# A nanobody against phosphinothricin N-acetyltransferase

The target was phosphinothricin N-acetyltransferase: MPGTAEVQVRPGVEEDLKPLTDLYNHYVRETPITFDTEPFTPEERRPWLLSHPEDGPYRLRVATDAESQEILGYATSSPYRAKPAYATSVETTVYVAPGAGGRGIGSLLYASLFDALAAEDLHRAYAGIAQPNEASARLHARFGFRHVGTYREVGRKFGRYWDVAWYERPL

The starting nanobody, numbered sequentially along its chain, was: QLQLVESGGGLVQAGGSLRLSCTASGSVDSWGWFRQGPGKEREFVAVIFLLTGSTYYVDSVKGRFTISRDNAKNTLYLQMNSLKSEDTAVYYCAAMVRGIPAYTLYWGKGTRVTVSS

In silico complex, binder last:
Amino acid sequence: MPGTAEVQVRPGVEEDLKPLTDLYNHYVRETPITFDTEPFTPEERRPWLLSHPEDGPYRLRVATDAESQEILGYATSSPYRAKPAYATSVETTVYVAPGAGGRGIGSLLYASLFDALAAEDLHRAYAGIAQPNEASARLHARFGFRHVGTYREVGRKFGRYWDVAWYERPL
Amino acid sequence: QLQLVESGGGLVQAGGSLRLSCTASGSVDSWGWFRQGPGKEREFVAVIFLLTGSTYYVDSVKGRFTISRDNAKNTLYLQMNSLKSEDTAVYYCAAMVRGIPAYTLYWGKGTRVTVSS
Repeated sequence: MPGTAEVQVRPGVEEDLKPLTDLYNHYVRETPITFDTEPFTPEERRPWLLSHPEDGPYRLRVATDAESQEILGYATSSPYRAKPAYATSVETTVYVAPGAGGRGIGSLLYASLFDALAAEDLHRAYAGIAQPNEASARLHARFGFRHVGTYREVGRKFGRYWDVAWYERPL
Repeated sequence: QLQLVESGGGLVQAGGSLRLSCTASGSVDSWGWFRQGPGKEREFVAVIFLLTGSTYYVDSVKGRFTISRDNAKNTLYLQMNSLKSEDTAVYYCAAMVRGIPAYTLYWGKGTRVTVSS
């Protein structure tokens, strides 16, 4: 299929640090999707990258355009909380690059992530989704999440208060 | 707001050792050390993840620096051995706290380490 661009999903690697930081910083500056308010340098995000090793319950999956190698998005699993009793619970996130919407990137990322997690000693995944975000709600429903509840006006950014809807699924 | 207080910096001769400490006022998910040398950008040095106990180091300090923690004292340590002039920097404690839906990095005010030859 010459000339047809493909999307590939792979584990995150060291070389992804800068472009993934740039992608995250877009959301920091432009959206309530994250409640971080100050952009990061790549070095400041290095602990975040390192928290997602190749193996185990805490993964980083990166979507790329197969032809250009441009990063189109990423998904992670991370500890829900640091205490040992929570070790079988993860929080999942997904970020799609600006301009890469409408290509099914979120679905490819979550498919890859949950496939990688299937052999891990995990019980539940949780996702907090700043509202409004109907596209994210549809993605999470597609991957078996159900709505648990909404924290009303739990964060403040851009001089406004924002709700966070929580979703859960079995693993 | 989470408070991080560093201590243990000072003047030390090349080949010497120092131990830095950082005490946190509240719970953290992971924490570590960054440093900023003269005329340089702040760089990652080491991190420990509390849930897994995993540690990571920048290559330039591997084998010489050891990060550790004392959970009862809510204190992070950086043991720095075989110090070199290149290790001269302000060392910052940093803590990662997961929030909703944010990953927040908090900073101490820093402690100066000067390595003389």

Every structure and outcome here was computed, and none has been confirmed by experiment.

## Beside CDR2 and along CDR3

The first trial, Y56I, replaced a binder tyrosine just beyond the CDR2 loop that rested on target Leu50. With this mutation, the complex was predicted to be far less stable. No reliable binding arrangement emerged, suggesting that the shorter, branched isoleucine could not stand in for a broad ring.

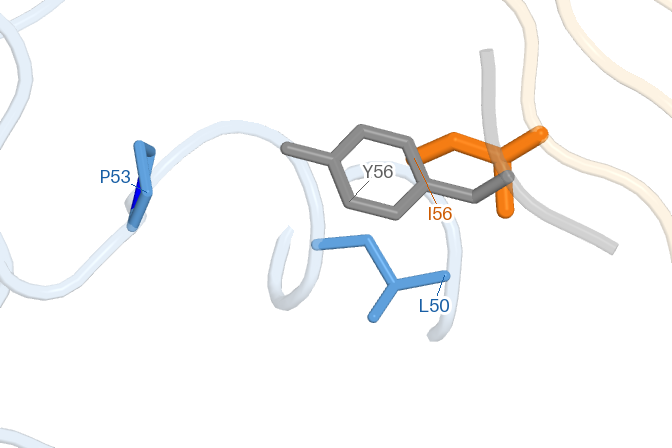
Y56I beside target Leu50 and Pro53, with the old side chain gray, the new one orange and target residues blue. Each close-up shows one of several predicted models, with close polar atoms joined by dashes; the text goes by what most predictions agree on, which may be fewer bonds.

A102Y enlarged a CDR3 alanine that lay against target Phe35. Once it was introduced, modelled binding weakened sharply. The nanobody could not be placed with confidence, perhaps because the site lacked room for a ring.

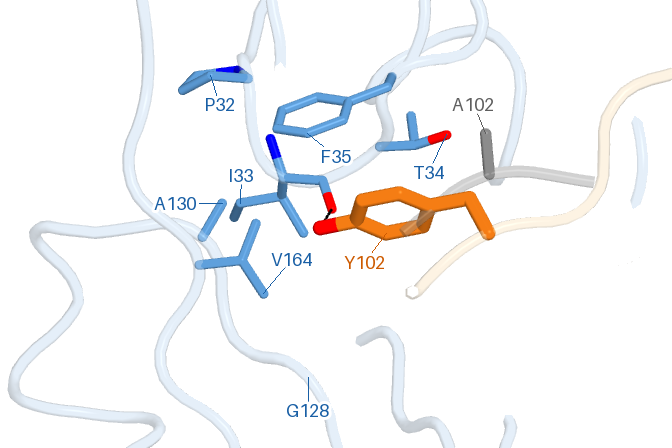
A102Y near target Ile33, Thr34 and Phe35.

Y103P removed a CDR3 tyrosine that packed against target Trp48 and hydrogen-bonded through its backbone to target Asp36. This binder roughly matched the current lead, still the starting design, in predicted binding and was not kept. Proline only grazed Asp36, and binder Met96 and Leu105 lost contact with target Pro47 and Glu44, respectively. The contacts did not explain this tolerance.

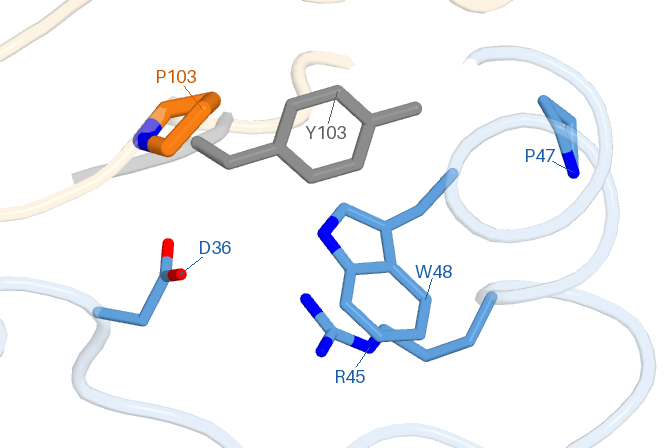
Y103P with target Asp36, Arg45 and Trp48.

L105I altered a CDR3 leucine lying on target Phe40 and Glu44. In the prediction, the variant seemed to bind more strongly, and it became the current lead. Isoleucine kept both partners, while binder Phe34 reached target Glu43 and binder Pro101 gained a backbone-to-backbone hydrogen bond with target Phe35. Branching nearer the backbone may have settled the loop more favorably.

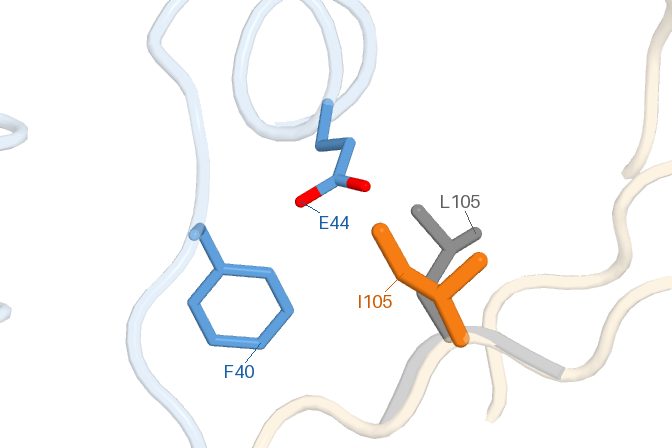
L105I beside target Phe40 and Glu44.

I100Y changed a CDR3 isoleucine that touched the target's strand residues Val164 and Trp166. The computed call was that binding went down. Tyrosine retained both contacts, packed against target Gly128 and hydrogen-bonded to the target backbone at Gly128, Ile129 and Ala130. Those bonds may not have repaid the cost of fitting a larger group and stripping water from its hydroxyl.

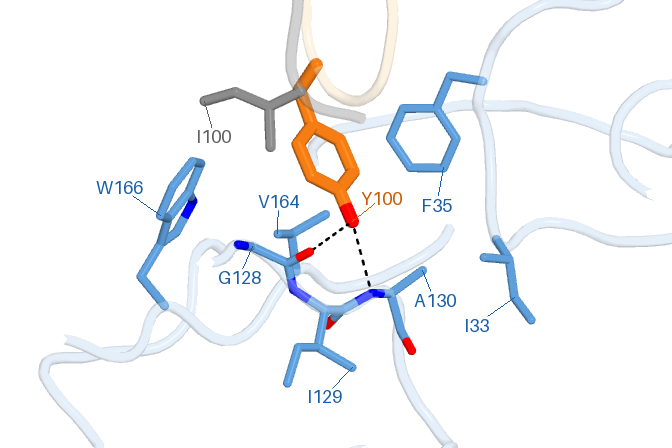
I100Y among target Gly128, Ile129, Ala130, Val164 and Trp166.

Y103N returned to the binder tyrosine that met target Asp36 and Trp48. The bottom line was far poorer predicted binding. No dependable pose remained, and loss of the ring alone seemed an insufficient reason, since proline had been tolerated in the starting design.

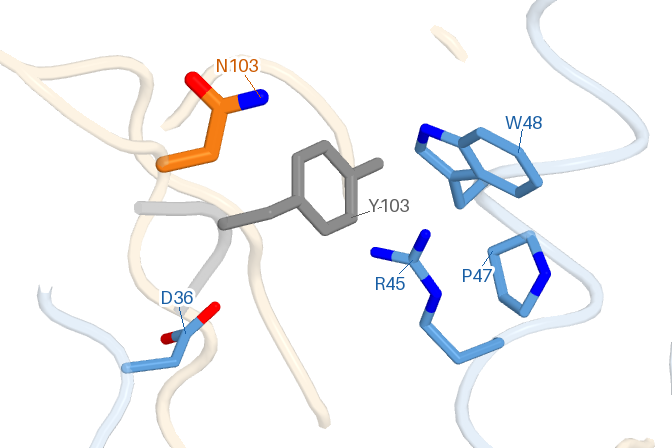
Y103N near target Asp36, Pro47 and Trp48.

Y103M put a flexible, nonpolar chain in place of the same tyrosine beside target Asp36 and Trp48. With methionine there, the complex was expected to be less stable. It only brushed target Asp36, Phe40 and Trp48. Both contacts gained with L105I disappeared, and binder Arg98 packed against target Pro79 but lost its salt bridge to target Glu91, hinting at a disturbance along the loop.

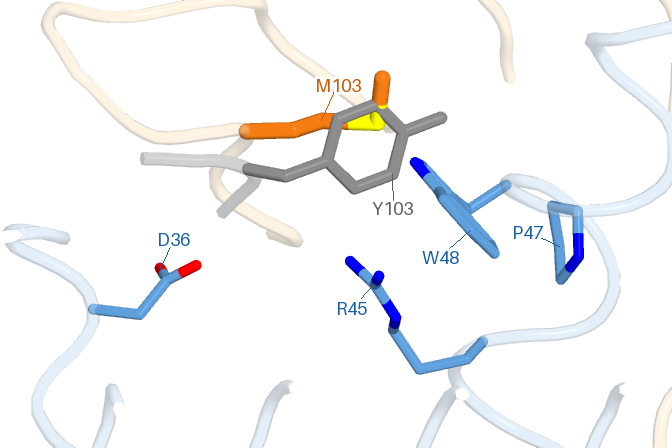
Y103M alongside target Asp36, Arg45 and Trp48.

I105F placed a ring where the binder's isoleucine met target Phe40 and Glu44. When it was introduced, predicted binding weakened greatly. The model found no convincing pose; since leucine and isoleucine both fitted, phenylalanine was probably too bulky.

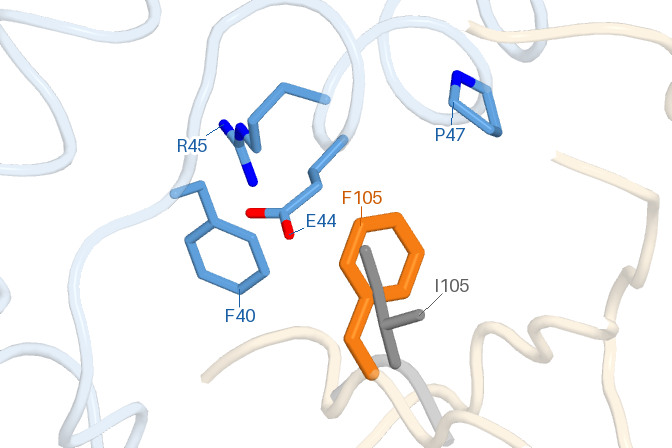
I105F with target Phe40, Glu44 and Arg45.

Y56L tested another aliphatic replacement for the binder tyrosine on target Leu50. This binder was predicted to underperform the current lead by a wide margin. As with isoleucine, its placement was uncertain, suggesting that hydrophobicity without the tyrosine's shape or hydroxyl was not enough.

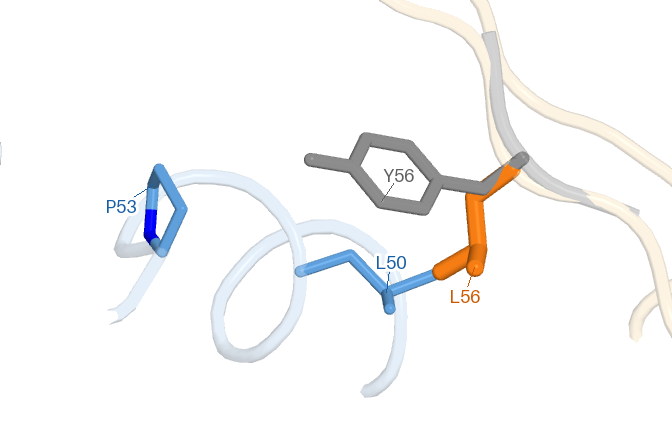
Y56L, laid onto the earlier design's pose, beside target Leu50 and Pro53.

I100L moved a branch in the binder side chain that contacted target Val164 and Trp166. The modelled variant appeared to bind far less strongly than the current lead. Leucine kept Trp166 but traded Val164 for target Tyr151. Binder Pro101 lost its backbone hydrogen bonds to target Thr34 and Phe35, and binder Phe34 left target Glu43. The altered shape may have pulled the neighboring backbone out of alignment.

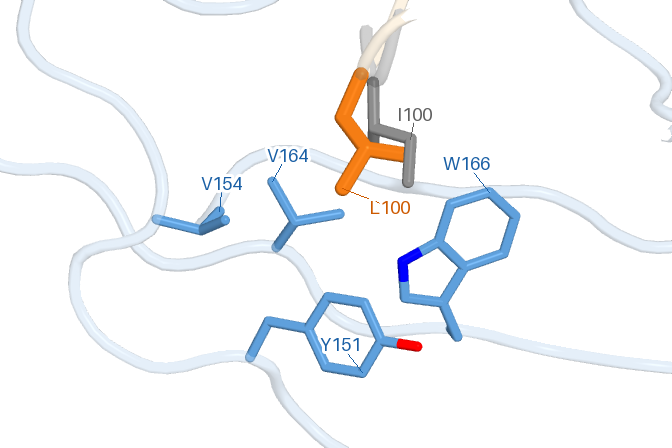
I100L among target Tyr151, Val154, Val164 and Trp166.

## The CDR2 and CDR1 loops

L51I changed a CDR2 leucine seated on target Tyr58 and Pro79. The call was a drop in predicted binding. Isoleucine kept both partners and added target Ala82, while binder Ile100 gained target Glu91 and Gly128, and binder Pro101 gained target Ile33. These added contacts left the decline unexplained.

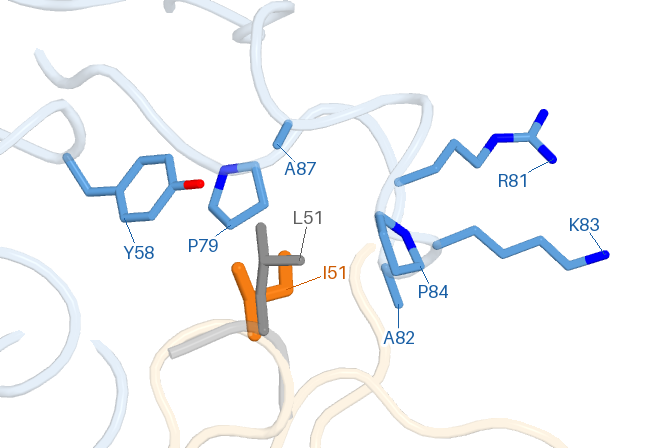
L51I near target Tyr58, Pro79 and Ala82.

L50V shortened the binder's own Leu50, a CDR2 residue that skimmed target Ala82. On balance, computed binding was essentially unaffected, and leucine was retained. Valine touched Ala82 just as lightly, consistent with a peripheral position, although the binder's Arg98 salt bridge and its Phe34 contact with target Glu43 were lost.

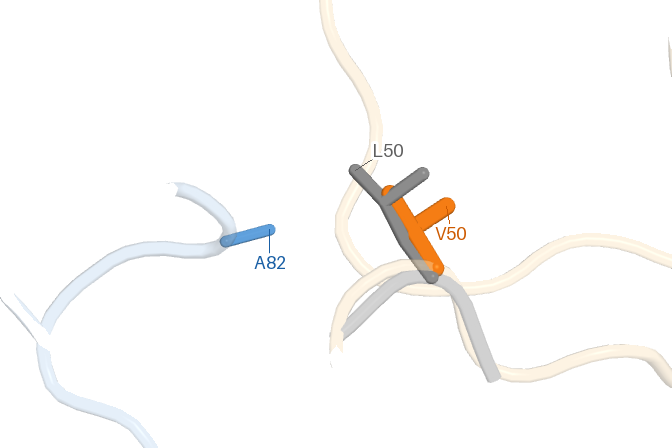
L50V beside target Ala82.

L51E introduced a charge where the binder's leucine met target Tyr58 and Pro79. Given this mutation, the modelled complex was less stable. Glutamate held only Pro79, and binder Arg98 lost its salt bridge. A carboxylate probably suited this largely nonpolar patch poorly, though the isoleucine result suggested that shape mattered too.

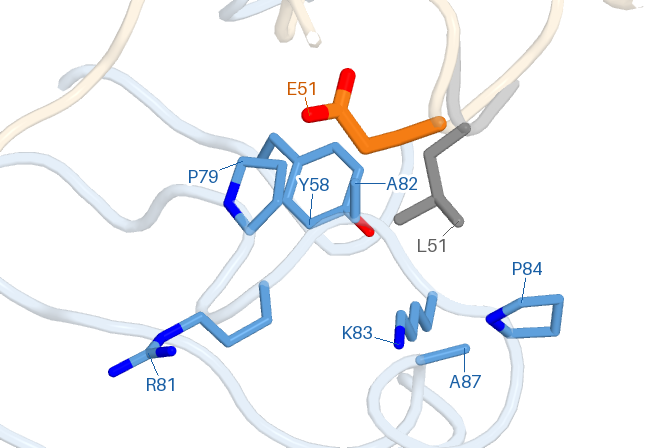
L51E with target Tyr58, Pro79 and Lys83.

V28Y enlarged a CDR1 valine that had no consistent contact with the target. The variant seemed to bind far more strongly in the prediction and became the current lead, carrying L105I with it. Tyrosine merely brushed target Ala82. Binder Leu51 gained target Lys83 and binder Ile100 gained target Gly128, while binder Phe34 lost target Glu43. Direct contact hardly explained so large a gain, which may have come from a change in how the loops sat.

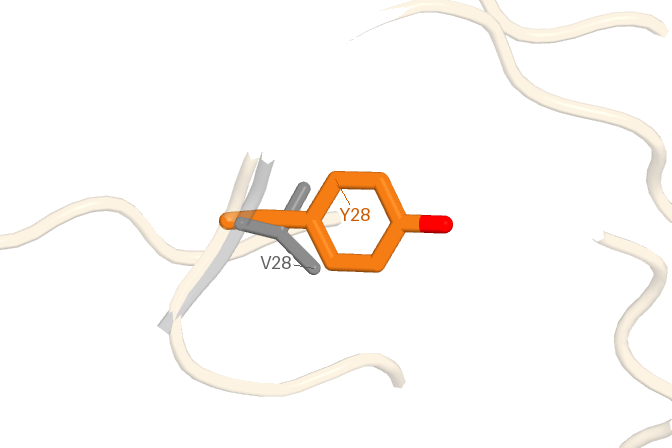
V28Y, with no target residue close enough to be drawn.

T52H replaced a CDR2 threonine that by then only grazed target Tyr58. The binder with histidine was predicted to underperform the current lead. Its ring packed against Tyr58, but binder Leu51 lost target Lys83, so the extra bulk may have displaced a useful neighbor.

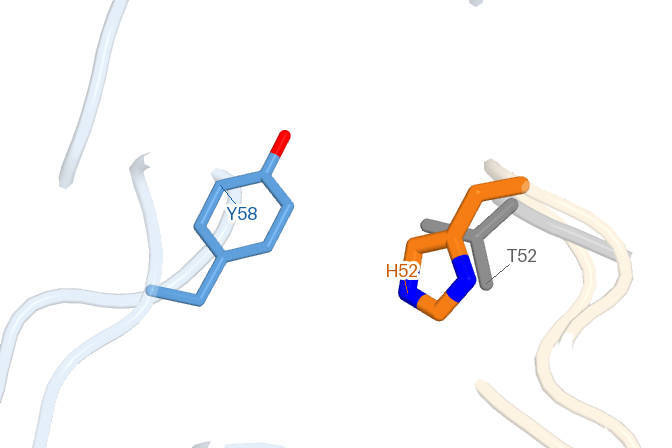
T52H beside target Tyr58.

## The tip of CDR3

P101L replaced a binder proline that lay against target Ile33, Thr34 and Phe35 and made backbone hydrogen bonds to the latter two. The modelled variant appeared to bind more strongly than the current lead and was kept. Leucine preserved both bonds and, while leaving Ile33, reached target Gly128, Ala130 and Val164. Binder Ile100 picked up target Tyr151 and Val164 in place of Gly128, and binder Ala102 lost Phe35. The longer side chain probably filled nonpolar space beyond proline's reach.

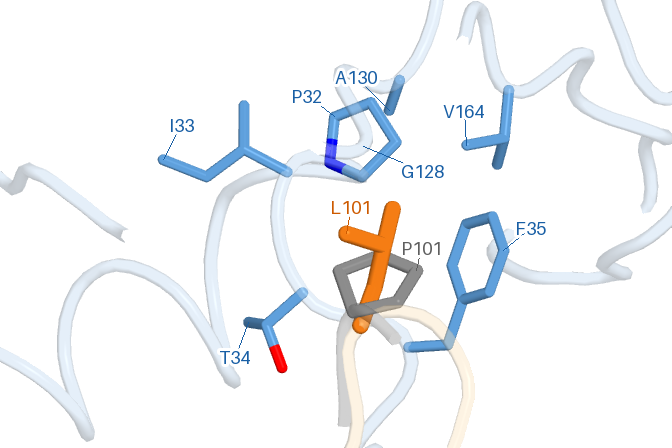
P101L among target Thr34, Phe35, Gly128, Ala130 and Val164.

## The interface as a whole

The best design, V28Y+P101L+L105I, had a confidently modelled interface and far better predicted binding than the start: QLQLVESGGGLVQAGGSLRLSCTASGSYDSWGWFRQGPGKEREFVAVIFLLTGSTYYVDSVKGRFTISRDNAKNTLYLQMNSLKSEDTAVYYCAAMVRGILAYTIYWGKGTRVTVSS

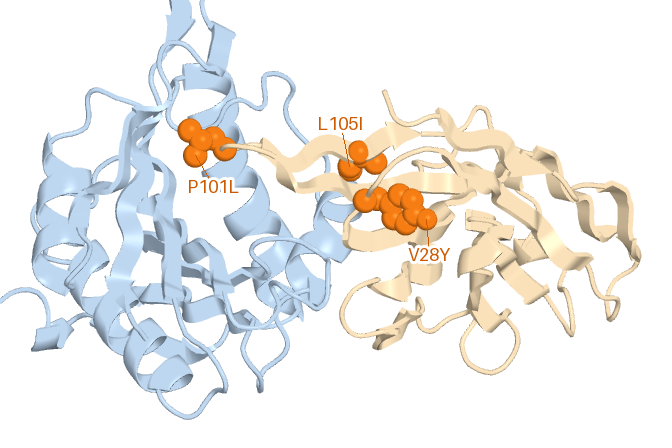
The whole final complex, with the target pale blue, the binder pale orange and the side chains of V28Y+P101L+L105I as orange spheres.

The predictions favored closely fitted aliphatic side chains in CDR3: Ile100 against target Tyr151, Val164 and Trp166, Leu101 reaching from target Phe35 to Ala130, and Ile105 on target Phe40 and Glu44. Backbone hydrogen bonds from binder Leu101 and Tyr103 to the target's Thr34–Asp36 loop accompanied this packing, as did binder Arg98's salt bridge to target Glu91.

Elsewhere in the binder, they favored leucine at 51, threonine over histidine at 52, and tyrosine at 56 and 28, the last despite little direct contact. Binder Phe34, Phe44 and Phe49 covered the target's helical stretch from Glu43 to Ser51, but were never varied.

The predictions disfavored the aromatic replacements at binder positions 100, 102 and 105, aliphatic ones at 56, glutamate at 51, and asparagine or methionine at 103. Even leucine and isoleucine were not interchangeable at 51, 100 or 105, and added contacts alone did not ensure better modelled binding.